# Mutating a minibinder against a DUF1828 protein

The target, a DUF1828 domain-containing protein from Sphingomonadales: MDWQEIRQALCDARGFKPVHDGHSVRTDTMMPSGAVIRVHIQLRDGRLSIHDNGAAFDELARHGGELKSSGGVKRMLAETDFQLMPTGEIFRHDIDPAQVGVGVALVADASLRAATFMLAHAKVKTGLPLDVRLKNSMLTRYPAGRADFKVDGKARLQKFDFGLQTENEIIVLDAVSPDLSSVNAAIVKSLDAKQAPEIHARPILVYDDDQDHWPADAMNLLAMAGERVSFRSLDEGQFRLAA

The starting binder, 94 residues long: GDDDQEFVQSAALFLMQLYLYLMSDDGDGGDSDDYYDVIDKMLDAFDALEDYLYGDDDDEDDEDKLKKFKKDYDELVDAVKKYDSDFVEDFFDN

The binder's first helix lies against target helices bearing Asn184, Ile187, Val188 and Met224, and against the Pro86 loop. Its second helix runs past target Arg44, Gln83, Met85, Lys74 and Asp217. All structures and effects on binding here are computed, not measured.

Mutations are always in the binder, and the residues they touch belong to the target. Each mutant is built from and compared with the running best, initially the starting binder.

## Tyr19 to Met, Gly29 to Trp, Asp31 to Glu

Tyr19, in the first helix, rests on target Met85, Pro86, Thr87 and Val188 and hydrogen-bonds to Thr87 and Glu89. In the following loop, Gly29 grazes Arg44 and Asp31 has no steady partner. Do these mutations weaken predicted binding?

Result: Yes, greatly, and no reliable binding arrangement emerges. Losing a ring with so many partners may be responsible, though the three effects cannot be separated.

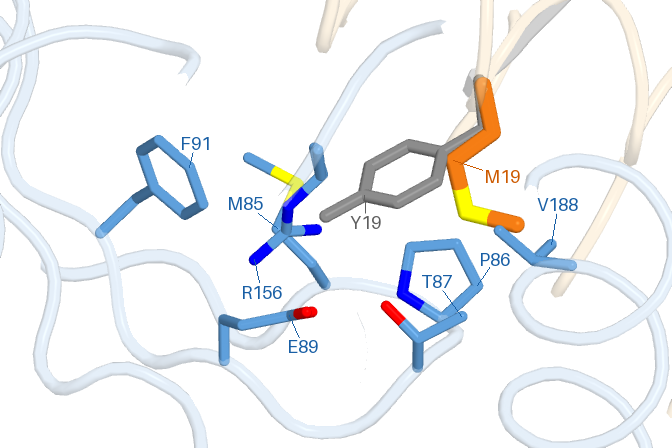
Tyr19 to Met, overlaid on the earlier pose near target Pro86 and Val188, with the old side chain gray, the new orange and the target blue. Here and below, any dashes link polar atoms that lie close in one sampled model; a bond that most other predictions lack is treated as absent in the text.

## Gln9 to Val, Tyr35 to Glu, Glu50 to His

First-helix Gln9 brushes target Asn220 and Met224. In the second helix, Tyr35 leans on Arg44, while Glu50 forms a salt bridge with Lys74 and touches Leu180. Determine whether predicted binding rises.

Result: No, it falls sharply, leaving the binder's placement uncertain. Removing the charge that complements Lys74 is one plausible cause.

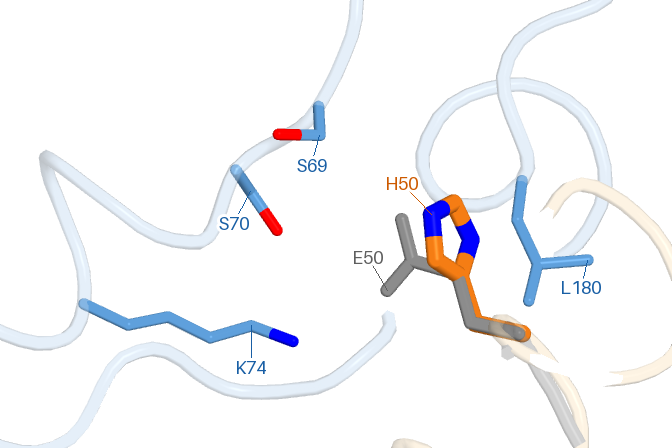
Glu50 to His, overlaid on the earlier pose near target Ser70 and Lys74.

## Ser24 to His, Tyr35 to Asp, Leu43 to Tyr

Ser24 touches target Ala155, Tyr35 meets Arg44, and second-helix Leu43 sits on the strand carrying Gln83 and Met85. Are these mutations a predicted help, a hindrance or neither?

Result: A hindrance. His24 adds a hydrogen bond to the Lys154 backbone and Tyr43 also reaches Pro86, but Asp35 loses Arg44, and some packing elsewhere disappears. A short acid apparently cannot replace a ring here, despite arginine's opposite charge.

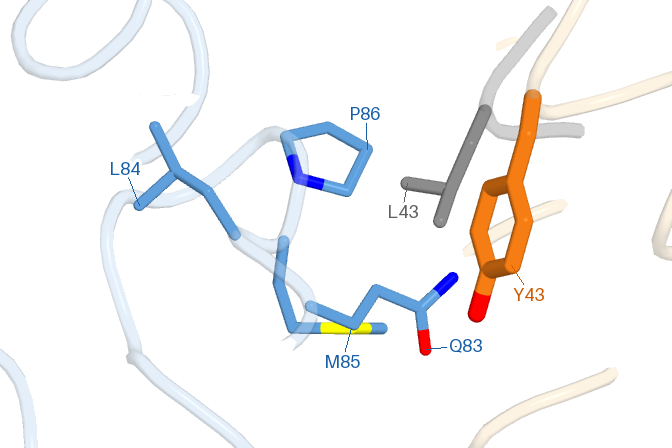
Leu43 to Tyr beside target Gln83, Met85 and Pro86.

## Gln9 to Arg, Tyr35 to Glu, Phe46 to Tyr

Gln9 skims target Asn220 and Met224, Tyr35 contacts Arg44, and second-helix Phe46 lies against Pro86 and Asn184. What happens to predicted binding?

Result: It decreases steeply, with no dependable pose. The added hydroxyl at 46 may fit poorly, but the lost ring at 35 could equally matter.

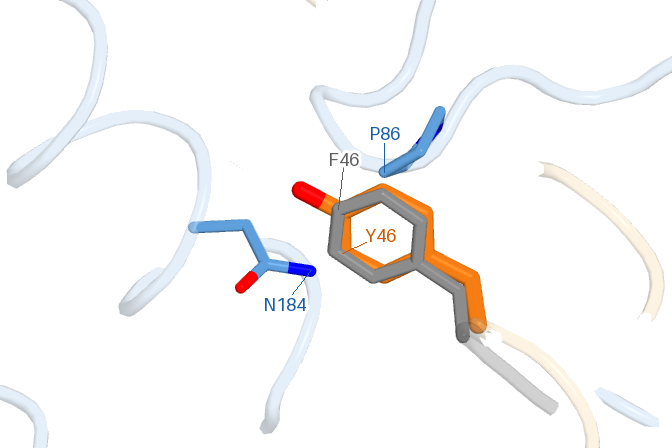
Phe46 to Tyr beside target Pro86 and Asn184.

## Tyr19 to Glu, Tyr35 to Val, Asp47 to Tyr

Tyr19 covers target Pro86 and Val188, Tyr35 rests on Arg44, and second-helix Asp47 pairs with Lys74. Is this mutant predicted to bind more weakly?

Result: Yes, far more weakly, and it finds no clear seat. Placing a charge against nonpolar surface while removing a salt bridge is probably costly.

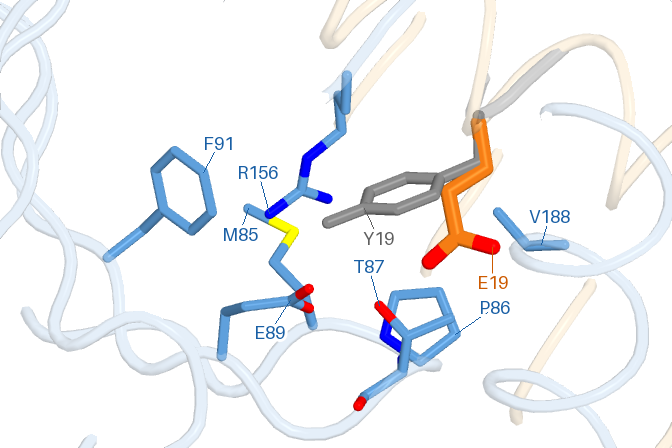
Tyr19 to Glu, overlaid on the earlier pose near target Met85, Pro86 and Val188.

## Gln9 to Met, Asp40 to Leu, Phe46 to His

Gln9 only grazes the target, second-helix Asp40 hydrogen-bonds to Gln83, and Phe46 contacts Pro86 and Asn184. Determine whether computed binding rises.

Result: No, it drops heavily, and the pose is unresolved. Leucine cannot supply the side-chain hydrogen bond, and histidine is smaller and more polar than phenylalanine. Either could contribute.

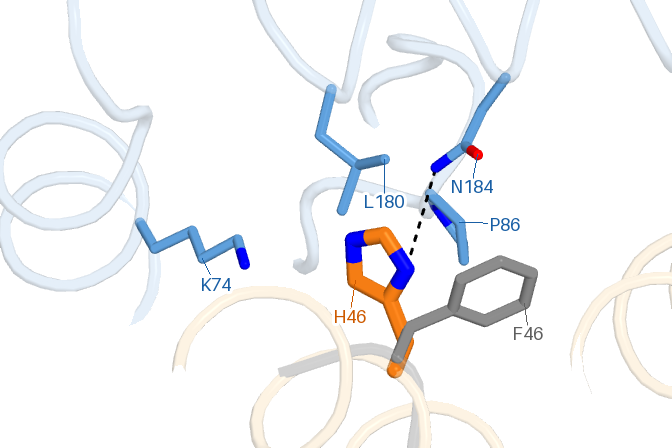
Phe46 to His near target Lys74, Pro86 and Asn184.

## Tyr19 to Glu, Gly29 to Pro, Phe46 to Met

Tyr19 and Phe46 both press on target Pro86, while Gly29 skims Arg44. What is the predicted verdict: help, hindrance or neither?

Result: A large hindrance, without a trustworthy pose. Both rings leave Pro86, and proline may also restrict the binder's loop.

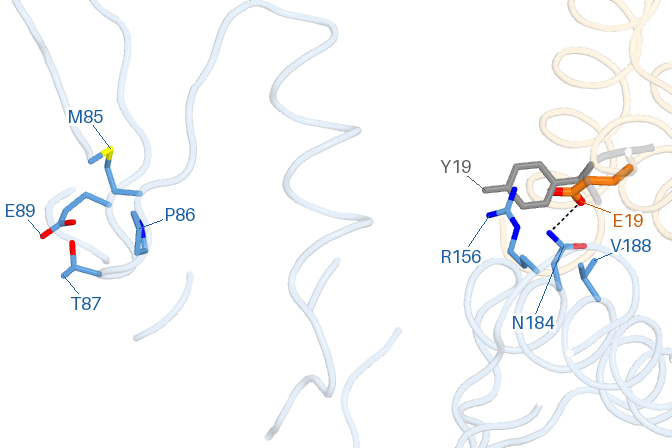
Tyr19 to Glu near target Pro86, Thr87 and Val188.

## Met16 to Phe, Tyr19 to Phe, Leu53 to Ile

First-helix Met16 contacts target Asn184, Ile187 and Val188. Tyr19 combines ring packing with hydrogen bonds to Thr87 and Glu89, and second-helix Leu53 touches Asp217. What happens to modelled binding?

Result: It increases, and this mutant becomes the running best. Phe16 keeps the old contacts and extends to Leu221 and Met224, while Ile53 adds Ala218 and Leu221. Phe19 retains the packing without the hydrogen bonds. Fuller nonpolar coverage probably outweighs those losses and that of binder Asp28's salt bridge to Arg44, though no single mutation can be credited.

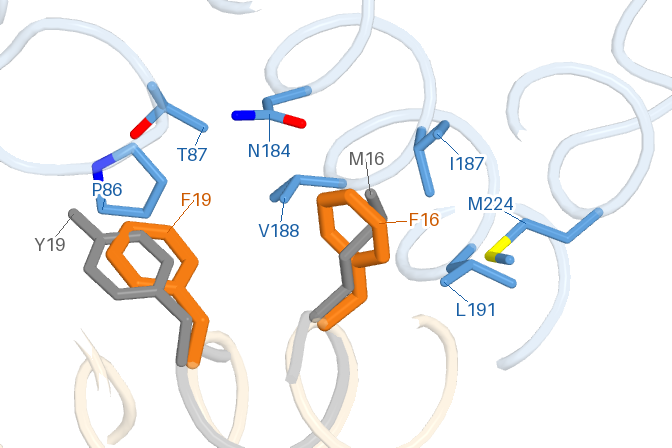
Tyr19 to Phe and Met16 to Phe against target Pro86, Ile187, Val188 and Met224.

## Met23 to Leu, Asp25 to Leu, Tyr52 to Arg

Late in the first helix, Met23's backbone hydrogen-bonds to target Arg156, and Asp25 grazes His20 and Asp21. Second-helix Tyr52 has no steady partner. Do these mutations weaken predicted binding?

Result: No, they strengthen it, and all three enter the running best. Leu23 keeps the hydrogen bond and also nestles against Arg156, whereas Leu25 merely brushes Arg44. Arg52 forms a salt bridge with Asp217, and binder Asp56 gains one with Lys68. The added packing and charge pairing plausibly share the benefit.

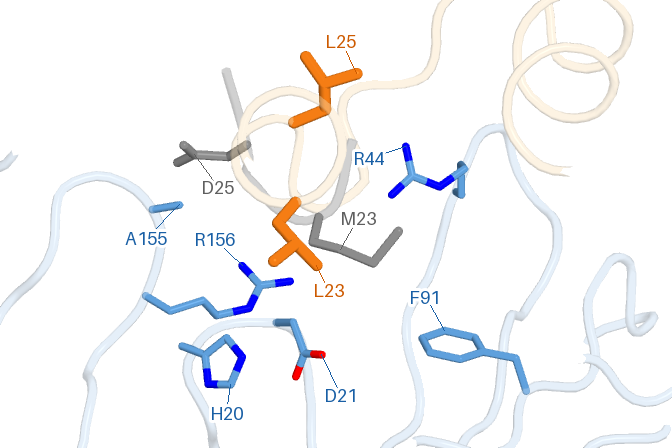
Met23 to Leu and Asp25 to Leu near target Asp21, Arg44 and Arg156.

## Leu13 to Ile, Tyr35 to Leu, Glu50 to Arg

First-helix Leu13 touches target Met224, and Tyr35 touches Arg44. Glu50 now hydrogen-bonds to Ser70 as well as contacting Lys74 and Leu180. Determine whether predicted binding rises.

Result: No, it falls a long way, with no convincing placement. Arg50 would face Lys74 with a like charge, a likely contributor.

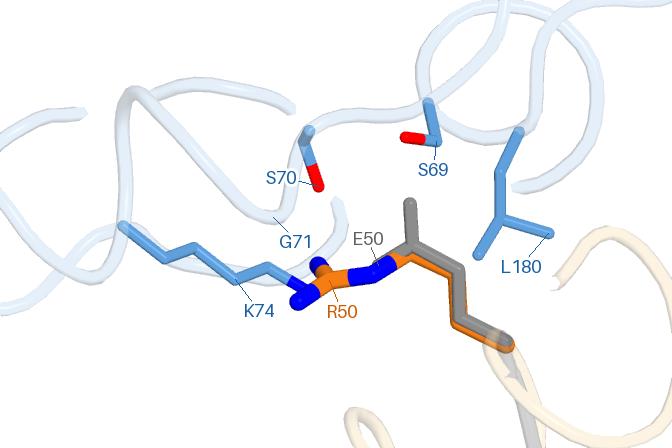
Glu50 to Arg, overlaid on the earlier pose near target Ser70 and Lys74.

## Gln5 to Asp, Glu50 to Asp, Tyr54 to His

Gln5 grazes target Asn220, and Glu50 links Ser70 and Lys74. Second-helix Tyr54 hydrogen-bonds to the Pro178 backbone amid Leu180, Pro215 and Ala218. Are these mutations expected to help, hinder or do neither?

Result: They hinder greatly, and no firm pose remains. Asp50 keeps the charge, but both it and His54 may be too short to reach the old partners.

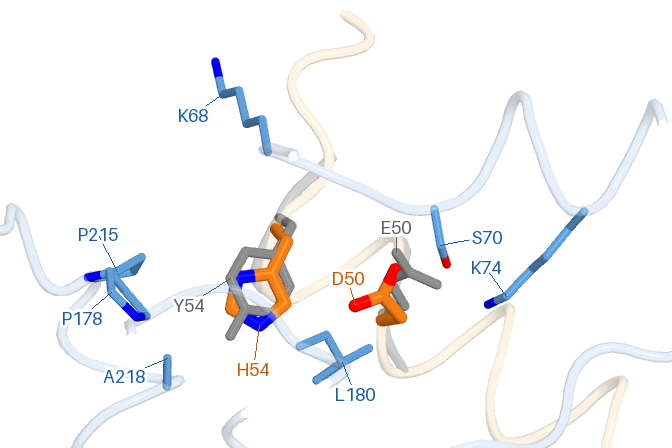
Glu50 to Asp and Tyr54 to His, overlaid on the earlier pose near target Lys74, Pro178 and Leu180.

## Gln9 to Glu, Phe16 to His, Asp61 to Ser

Gln9 skims target Asn220, Leu221 and Met224, and loop residue Asp61 has no steady contact. Phe16 spans Asn184, Ile187, Val188, Leu221 and Met224. What happens to predicted binding?

Result: It decreases sharply, and the arrangement is uncertain. A polar ring probably suits this largely hydrophobic patch poorly.

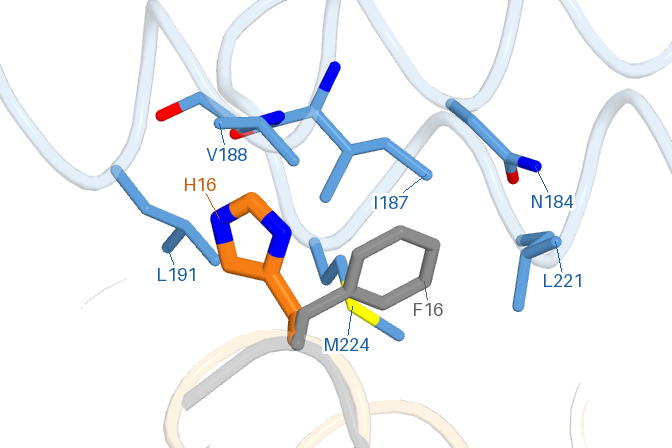
Phe16 to His, overlaid on the earlier pose near target Ile187, Leu221 and Met224.

## Phe19 to Leu, Tyr36 to Phe, Leu43 to Ser

Phe19 covers target Met85, Pro86, Thr87 and Val188. Second-helix Tyr36 rests on His93, and Leu43 on Gln83, Met85 and Pro86. Is weaker binding predicted?

Result: Yes, much weaker. Phe36 keeps His93, but Leu19 retains only Pro86 and Val188. Ser43 trades its packing for a hydrogen bond to Lys74, which loses its salt bridge with binder Glu50. Uncovering Met85 from both sides probably hurts.

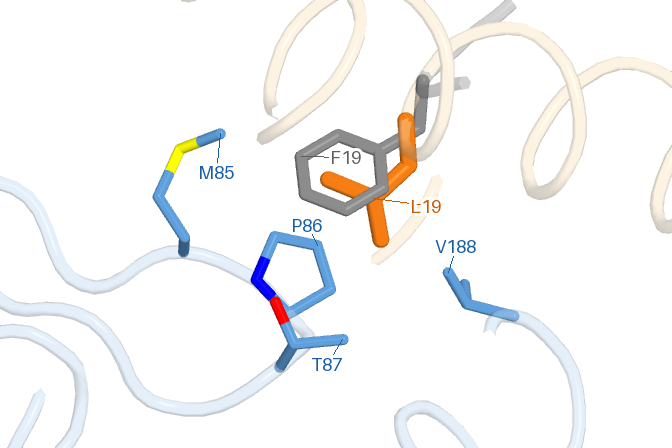
Phe19 to Leu beside target Met85, Pro86, Thr87 and Val188.

## Phe16 to Thr, Leu23 to Val, Leu25 to Val

Phe16 stretches from target Asn184 to Met224, Leu23 holds Arg156, and Leu25 brushes Arg44. Determine whether modelled binding rises.

Result: No, it falls steeply. Thr16 touches only Ile187 and Val188. Val23 loses the backbone hydrogen bond to Arg156, although Val25 gains one to Arg44. Threonine seems too small for the patch at 16.

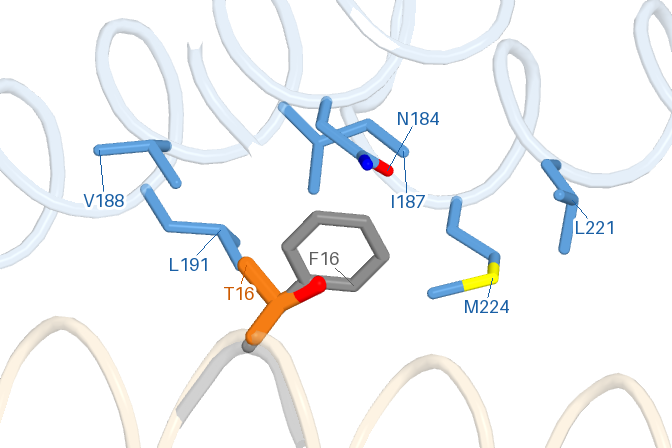
Phe16 to Thr near target Ile187, Val188, Leu221 and Met224.

## Phe16 to His, Gln17 to Leu, Val38 to Ala

Phe16 lies on the patch around target Ile187, neighboring Gln17 hydrogen-bonds to Gln195, and second-helix Val38 has no steady target contact. Is the prediction a help, a hindrance or neither?

Result: A large hindrance, with no credible pose. Losing Gln17's hydrogen bond may compound the added polarity at 16.

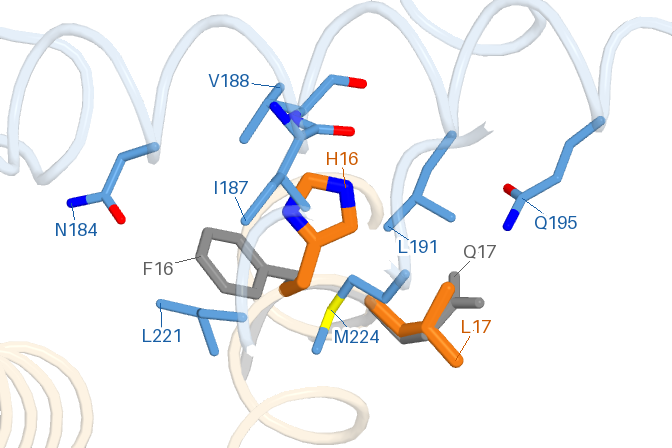
Phe16 to His and Gln17 to Leu, overlaid on the earlier pose near target Ile187 and Gln195.

## Leu20 to Ile, Tyr35 to His, Leu43 to Ile

First-helix Leu20 contacts target Val188, Leu191 and Asp192. Tyr35 leans on Arg44, and Leu43 on Gln83, Met85 and Pro86. What happens to computed binding?

Result: It stays about the same, so the running best stands. Ile20 keeps only Leu191, His35 stays against Arg44 and adds a hydrogen bond, and Ile43 exchanges Pro86 for Phe91. Preserving a ring at 35 and nonpolar bulk at 43 may explain the tolerance.

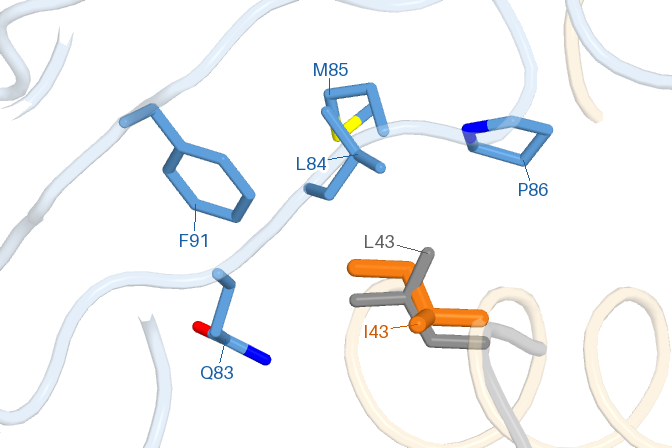
Leu43 to Ile beside target Gln83, Met85, Pro86 and Phe91.

## Asp2 to Glu, Phe16 to His, Gly27 to Ala

Asp2 has no steady partner, Phe16 bridges two target helices, and loop residue Gly27 grazes target Leu43, Arg44 and Asp45. Do these mutations weaken predicted binding?

Result: Yes, plainly. His16 hydrogen-bonds to Asn184 and keeps Ile187, but loses Val188, Leu221 and Met224. Binder Leu23 also loses its hydrogen bond to Arg156. Since contacts at 2 and 27 are unchanged, lost hydrophobic packing at 16 is the likeliest cause.

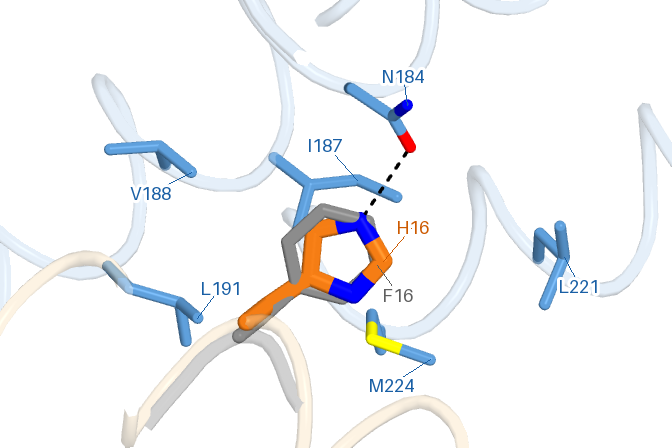
Phe16 to His near target Asn184, Ile187 and Met224.

## Leu23 to Met, Gly29 to Glu, Arg52 to Tyr

Leu23 packs against and hydrogen-bonds to target Arg156, Gly29 skims Arg44, and Arg52 pairs with Asp217. Determine whether predicted binding rises.

Result: No, it falls greatly. Met23 only brushes Arg156, and neither Glu29 nor Tyr52 finds a steady partner. Undoing both contacts probably matters, though Glu29 may share responsibility.

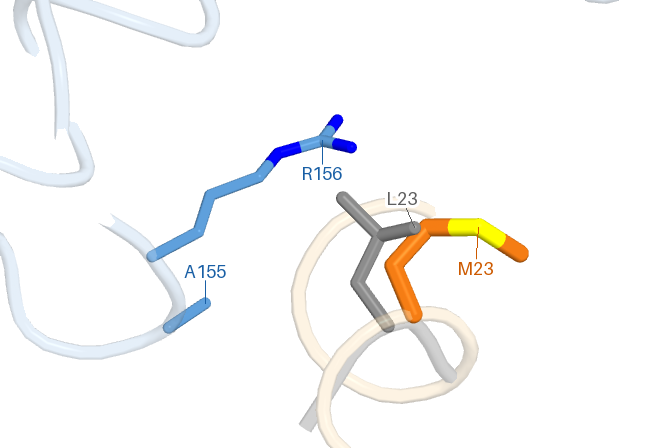
Leu23 to Met beside target Ala155 and Arg156.

## What this target wants from a binder

The best design overall carries Phe16, Phe19, Leu23, Leu25, Arg52 and Ile53. It is predicted to bind far better than the start, with a confidently modelled interface.

Its sequence: GDDDQEFVQSAALFLFQLFLYLLSLDGDGGDSDDYYDVIDKMLDAFDALEDRIYGDDDDEDDEDKLKKFKKDYDELVDAVKKYDSDFVEDFFDN

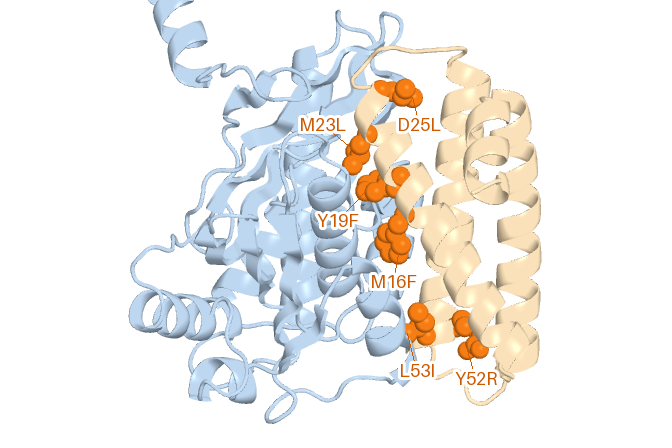
The final complex, with the target pale blue, the binder pale orange and side chains differing from the start as orange spheres.

Mutations always came in groups, so preferences at individual positions are inferences. The predictions favor a hydrophobic center: Phe at binder position 16 across target Ile187, Val188, Leu221 and Met224, an aromatic ring at 19 over Met85, Pro86 and Val188, Leu or Ile at 43 on Met85, and Phe46 against Pro86. Leu23 and Ile53 extend the packing toward target Arg156 and Ala218.

Around that center, they favor complementary charges: binder Asp47 and Glu50 facing target Lys74, and Arg52 facing Asp217. They also favor a ring at 35, Tyr or His, against target Arg44, and keeping binder Tyr54 within reach of the Pro178 backbone.

The predictions argue against small or polar side chains at 16, nonaromatic ones at 19 and 35, serine at 43, and shortening or reversing the charge of Glu50. On this surface, a new hydrogen bond is not expected to make up for substantial lost hydrophobic packing.